User: My target is the Haemophilus NAD nucleotidase, possibly one domain of it: MVQQNRIPNKAGSNPEGSIATRFIAETMYNELKTVDLTIQNAGGVRADILPGNVTFNDAYTFLPFGNTLYTYKMEGSLVKQVLEDAMQFALVDGSTGAFPYGAGIRYEANETPNAEGKRLVSVEVLNKQTQQWEPIDDNKRYLVGTNAYVAGGKDGYKTFGKLFNDPKYEGVDTYLPDAESFIKFMKKHPHFEAYTSSNVKFNASTDALPKK

My starting minibinder is: MPLSFDEMNQKIVDAFDRFRESRDDIEKVKEALQEFKDAREELERDKDHYTPDEYDFLEFHVNHHIKVVEKHLAAQ

A model of the two together, with the target as the first chain:
Amino acid sequence: MVQQNRIPNKAGSNPEGSIATRFIAETMYNELKTVDLTIQNAGGVRADILPGNVTFNDAYTFLPFGNTLYTYKMEGSLVKQVLEDAMQFALVDGSTGAFPYGAGIRYEANETPNAEGKRLVSVEVLNKQTQQWEPIDDNKRYLVGTNAYVAGGKDGYKTFGKLFNDPKYEGVDTYLPDAESFIKFMKKHPHFEAYTSSNVKFNASTDALPKK
Amino acid sequence: MPLSFDEMNQKIVDAFDRFRESRDDIEKVKEALQEFKDAREELERDKDHYTPDEYDFLEFHVNHHIKVVEKHLAAQ
């Protein structure tokens, strides 16, 4: 089944968007044990992932692109800009495949930007030691995992693209395939229950009619 | 007949899987590298068959995998 639920609350329905994309971000988060958070674009996940129906053959149906996992060390302010760039591309400038989901991170955003052009209301990072969500710190450097495609700035992830060749951000291609991280996760968690949340709260415009 | 986006992507993925499965067998690694290079040439020849976004995606991944395999071979 082709993935159809990329953006939360699009047209006033589907409040969670792509829980499947969050799940892929969670498998990356589990594989990359030292990262503080992961970010996954929705278009990198090509089918819905349903509990109880997942097989190892399904990994390559969901993740058919041979993408590898990539890490950056980057400030929280830049993480926020990555999310802003991805939402702008998904909603306005490009395709819904850019819409961002994550693990170890959750966020609330408005569909309509504020006066400064920003959609984010809040961004929180999971503190692994306390198991508490805390506001992202703009000045703290986080270890951020993602896929190599968006890490290179593709799919509208232009802030990642600016970091890609800058050694300050300590970019590392792990060469670990995303589908193998999914398979490894499923082998360790054969009775895994699906998430009920995407880690995204998206406040759709009150002007629900199409605007052009 | 040019390959569809999905067919070309599968060609690239299959070559990557062969590389991963055969990392210790230099001759199989060289075969995988040649498969990537052949896919890149075919992709470039058929560029107009793809949308710009499709082409950018395939081009990124095939070039990325060539870099991975060449780095691996250079380390042997």

How does it sit?

Expert: Helices 1 and 3 lie across a patch made mostly of target loops. Binder N9, V13 and F57 gather around target F65, binder F60 rests against target Y149, and binder R20 forms a salt bridge with target E180. Every structure and binding verdict here comes from computation, not experiment.

User: What does V13->I/A32->V do?

Expert: V13 touches target F65, while A32 has no steady contact. The candidate is a predicted gain and becomes the incumbent, the design that further mutations build on. I13 meets target G66, and binder F16 and F19 settle against target Y175, although R20 loses its hydrogen bond to target Y60. The larger isoleucine may reseat helix 1, but neither mutation is tested alone.

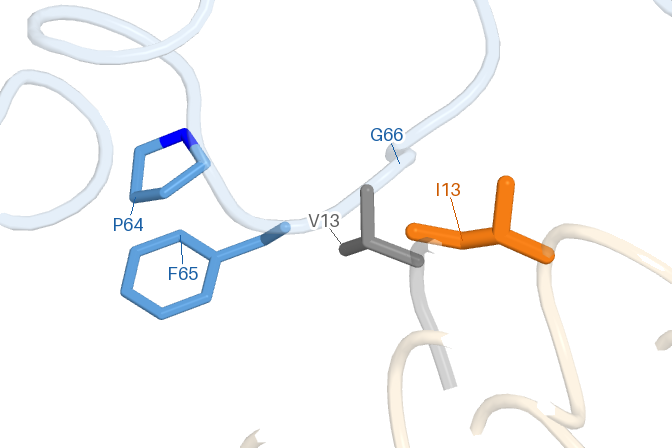
V13->I beside target P64, F65 and G66, with the old side chain gray, the new orange and the target blue. Only one of the repeated predictions is pictured each time, with dashes for its possible hydrogen bonds; only those that persist from model to model count as bonds in the text.

User: And N9->Q/F60->M?

Expert: N9 hydrogen-bonds to the backbone of target P64; F60 lies against target A148, Y149, G152, K154 and F164. The predicted effect is strongly negative, with no reliable placement. Glutamine may overshoot the backbone, and methionine lacks phenylalanine's flat face.

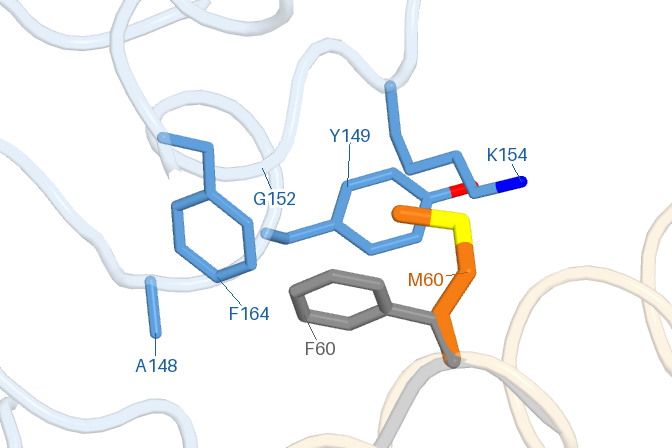
F60->M overlaid on the incumbent's pose, near target Y149 and K154.

User: What about F5->R/I13->R/V68->I?

Expert: F5 touches target F65, I13 target G66, and V68 target D173 and Y175. This is expected to hurt, and the pose is uncertain. Two charged arginines probably suit the nonpolar patch around target F65 poorly.

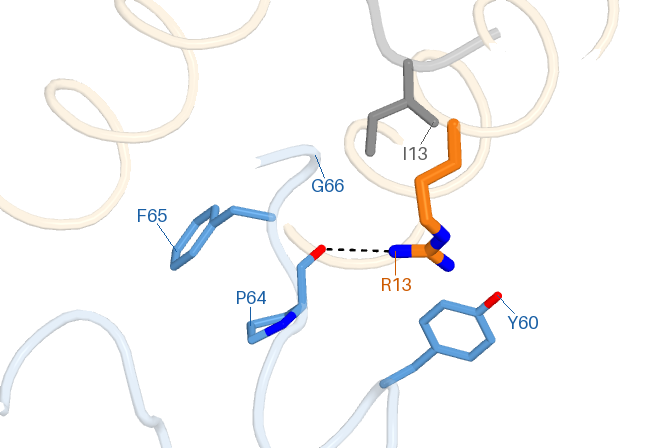
I13->R near target P64, F65 and G66.

User: How about N9->E/F16->N/H61->Y?

Expert: N9 bonds to the target backbone, F16 touches target Y175, and H61 meets target N67 and Y149. A large loss is predicted, without a dependable pose. Possible causes include glutamate's inability to donate a hydrogen bond and the missing F16 ring.

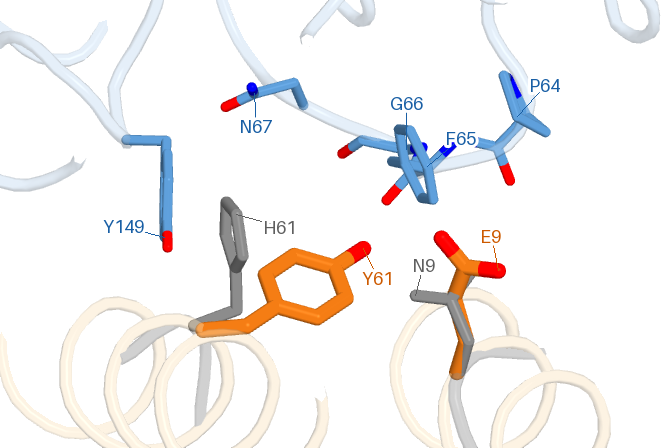
H61->Y/N9->E overlaid near target P64, N67 and Y149.

User: F57->I/F60->L/H64->M?

Expert: Both phenylalanines contact target Y149, and H64 hydrogen-bonds to target D173. The candidate is predicted to be very harmful. Its contacts are unresolved, but removing three rings plausibly costs helix 3 both broad packing and a polar anchor.

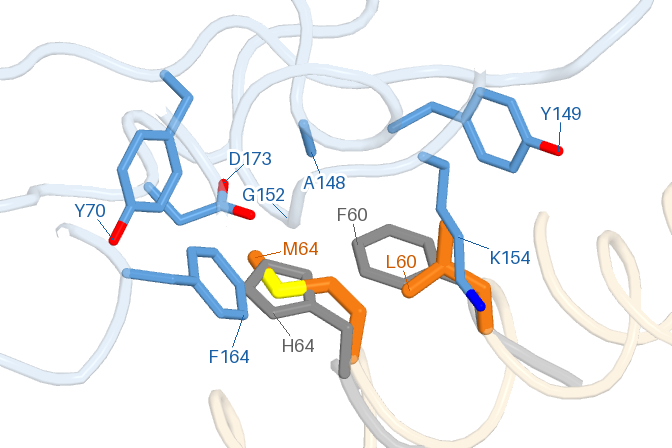
F60->L/H64->M overlaid near target Y149, F164 and D173.

User: What happens with F60->I/H64->D/K67->H?

Expert: F60 covers the target's Y149 patch, H64 bonds to target D173, and K67 grazes target N165. This is expected to hurt badly. No convincing pose emerges; the new aspartate might repel target D173.

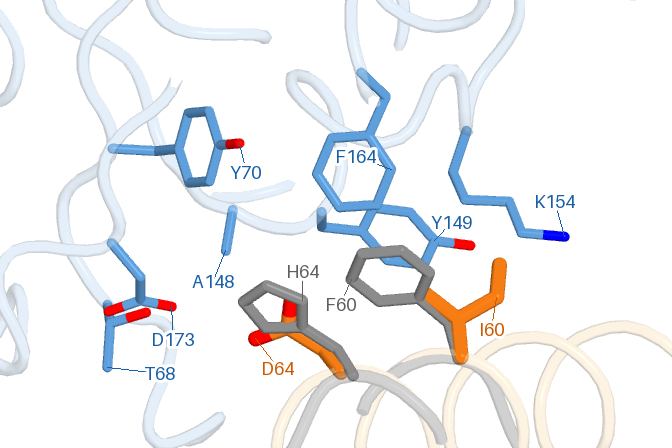
F60->I/H64->D overlaid near target Y149 and D173.

User: And N9->D/F16->H/F60->Y?

Expert: The original residues contact target P64, Y175 and Y149, respectively. It is a large predicted loss, leaving the placement uncertain. Each mutation adds polarity, which may be costly to bury.

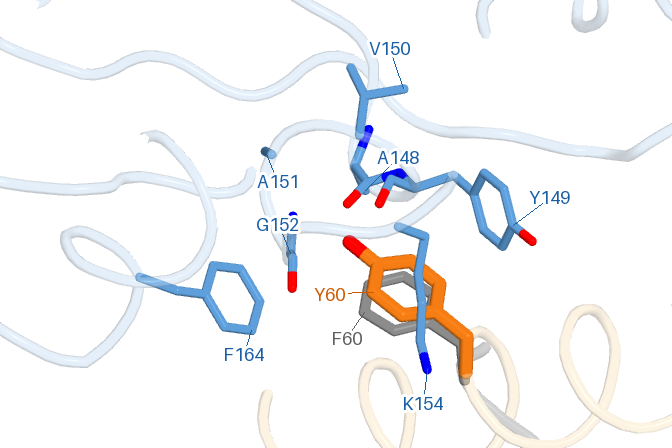
F60->Y overlaid near target A148, Y149 and G152.

User: What about R23->L/H61->Q/H64->Y?

Expert: R23 touches target Y175, H61 target N67 and Y149, and H64 target F164 and D173. The predicted effect is strongly positive, making this the incumbent. L23 keeps the contact with target Y175, and Q61 hydrogen-bonds to target N67. Y64 retains the bond to target D173 while reaching target Y70 and A148, though binder F60 loses target F164. Broader aromatic packing and an added hydrogen bond may share the credit.

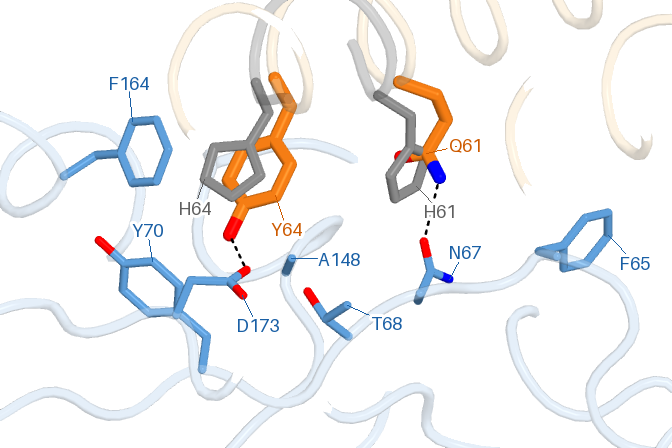
H64->Y/H61->Q beside target N67, Y70 and D173.

User: F16->Q/F60->L/Y64->W?

Expert: F16 rests on target T68 and Y175, F60 on the target's Y149 patch, and Y64 bonds to target D173. A heavy loss is predicted, with no trustworthy pose. Two rings disappear, and tryptophan probably cannot reproduce tyrosine's hydrogen-bond geometry.

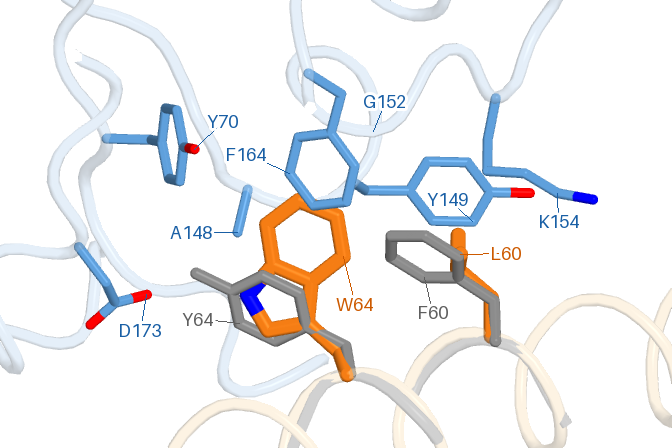
Y64->W/F60->L overlaid near target Y70, Y149 and D173.

User: How does N9->T/Q61->S fare?

Expert: N9 hydrogen-bonds to the backbone of target P64, and Q61 to target N67. The pair is predicted to be very harmful. The pose is unresolved, but these shorter side chains may fall short of their partners.

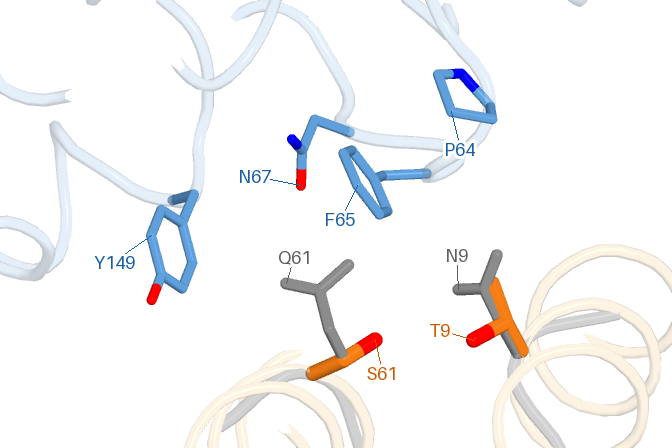
Q61->S/N9->T overlaid near target P64 and N67.

User: And N9->Q/V68->P?

Expert: N9 holds that same backbone bond, while V68 touches target D173 and Y175. The predicted effect is sharply negative, without a reliable pose. Proline lacks a backbone amide hydrogen and could distort helix 3, although glutamine may also contribute.

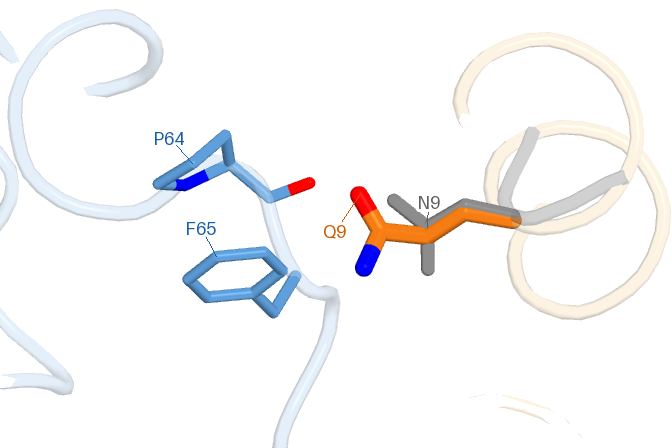
N9->Q overlaid near target P64 and F65.

User: What does I12->F/K37->Y/H65->K do?

Expert: None of these binder residues steadily touches the target. The candidate is predicted to be helpful and becomes the incumbent. K65 only brushes target G66, and F12 and Y37 make no steady contact. Elsewhere, N9 gains a hydrogen bond to the backbone of target F65, and binder H72 gains one to target Y175, suggesting an indirect effect on seating.

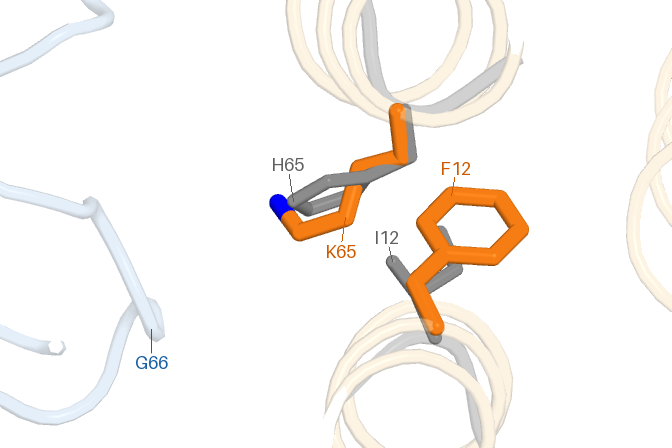
H65->K/I12->F with target G66.

User: I13->V/H49->N/Q61->N?

Expert: I13 lies against target F65 and G66, H49 has no steady partner, and Q61 bonds to target N67. This is a predicted loss. V13 and N61 merely skim the target. Binder K65 gains a backbone bond to target G66, but N9 loses its own to target F65, and binder F60 and Y64 lose some packing. Being one carbon shorter at positions 13 and 61 probably loosens the fit.

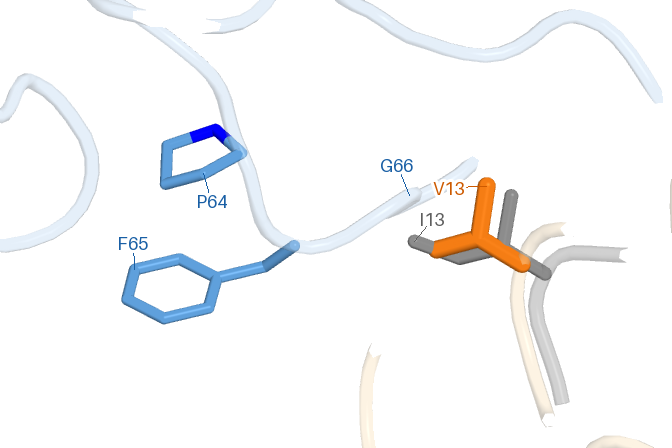
I13->V beside target P64, F65 and G66.

User: How about F19->Y/F60->Y/H72->R?

Expert: F19 and H72 engage target Y175, while F60 sits against target A148, Y149, G152 and K154. These mutations are expected to hurt greatly. No firm pose results; the added hydroxyls may crowd snug sites, and arginine may miss histidine's hydrogen bond.

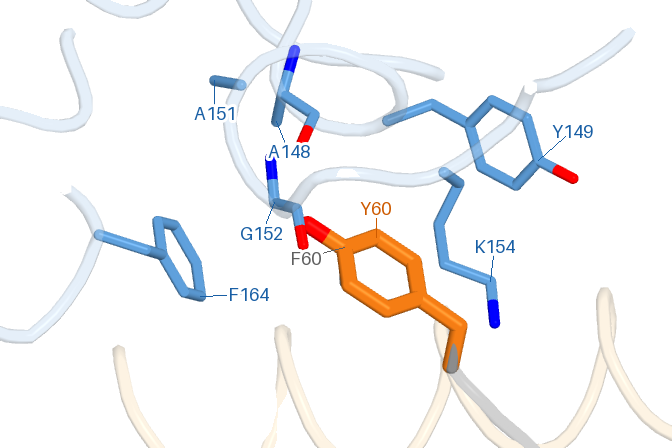
F60->Y overlaid near target Y149, G152 and K154.

User: And F5->D/F60->M?

Expert: F5 touches target F65, and F60 the target's Y149 patch. The predicted loss is large and the placement uncertain, plausibly because both patches lose an aromatic partner.

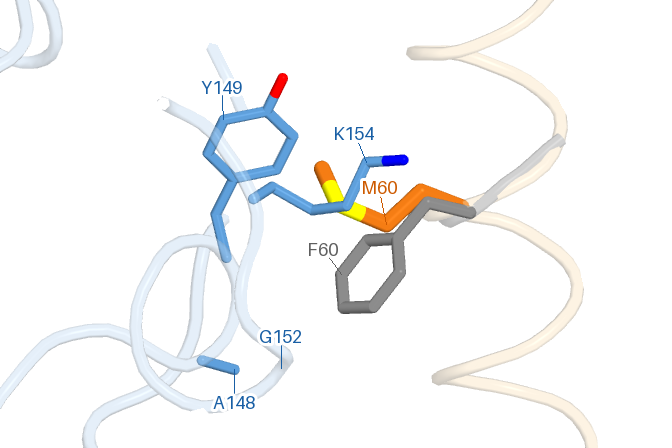
F60->M overlaid near target A148, Y149 and K154.

User: N9->E/I13->T/V68->Y?

Expert: N9 and I13 hold the target's F65 loop, and V68 meets target D173 and Y175. The candidate is predicted to be very harmful, with no dependable pose. Glutamate and threonine may disrupt the loop contacts, while tyrosine may overfill valine's space.

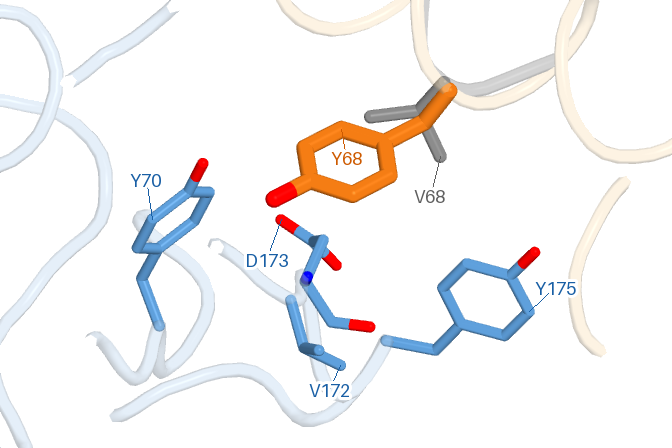
V68->Y overlaid near target D173 and Y175.

User: What about S22->V/V29->L/E31->A?

Expert: Binder S22, in a loop, and V29 and E31, in helix 2, have no steady target contacts. The predicted effect is positive, so this becomes the incumbent. Their replacements also lack contacts, though binder H72 now packs against target Y175. Leucine and alanine might stabilize the helix, but the contacts explain little.

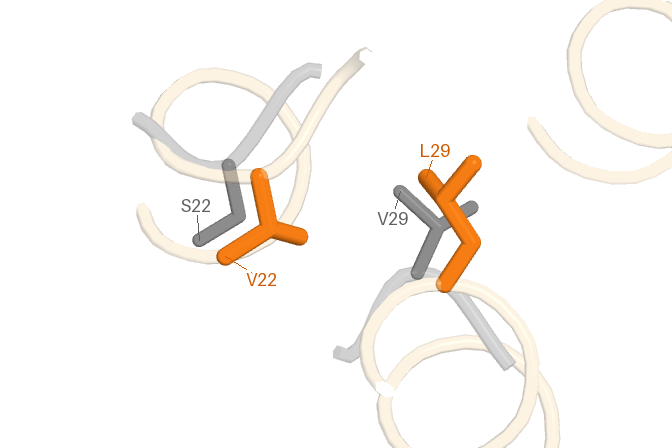
S22->V/V29->L, with no target residue close enough to draw.

User: Which design is best overall, and what does this target want?

Expert: That incumbent is best, a large predicted gain over the start: MPLSFDEMNQKFIDAFDRFREVLDDIEKLKAVLQEFYDAREELERDKDHYTPDEYDFLEFQVNYKIKVVEKHLAAQ

It carries I12->F/V13->I/S22->V/R23->L/V29->L/E31->A/A32->V/K37->Y/H61->Q/H64->Y/H65->K.

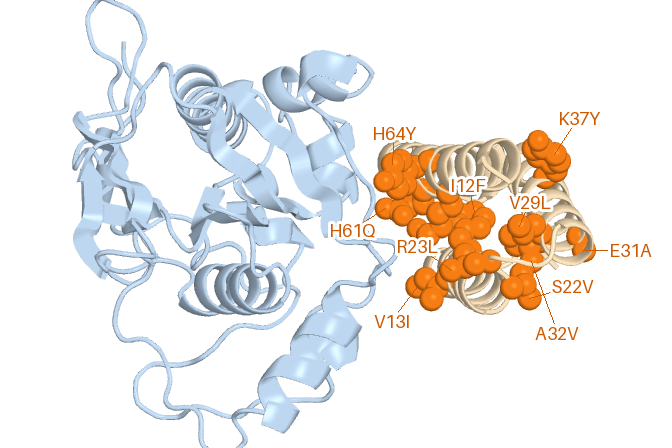
The final complex, with the target pale blue, the binder pale orange and mutated side chains as orange spheres.

The predictions favor nonpolar cover for the target's aromatic residues: binder F5, I13 and F57 around target F65, binder F57 and F60 against target Y149, and binder F16, F19, L23 and V68 around target Y175.

They also favor polar groups with suitable reach: asparagine at 9 for the target backbone, glutamine at 61 for target N67, tyrosine at 64 for target D173 and its neighbors, and histidine at 72 for target Y175. Binder R20 and D56 add salt bridges to target E180 and K154, respectively.

They argue against replacing binder N9, F16 or F60, shortening 13 or 61, putting charge at 5, 13 or 64, and placing proline or a bulky ring at 68. Because the mutations always come in groups, these preferences for individual positions remain inferences.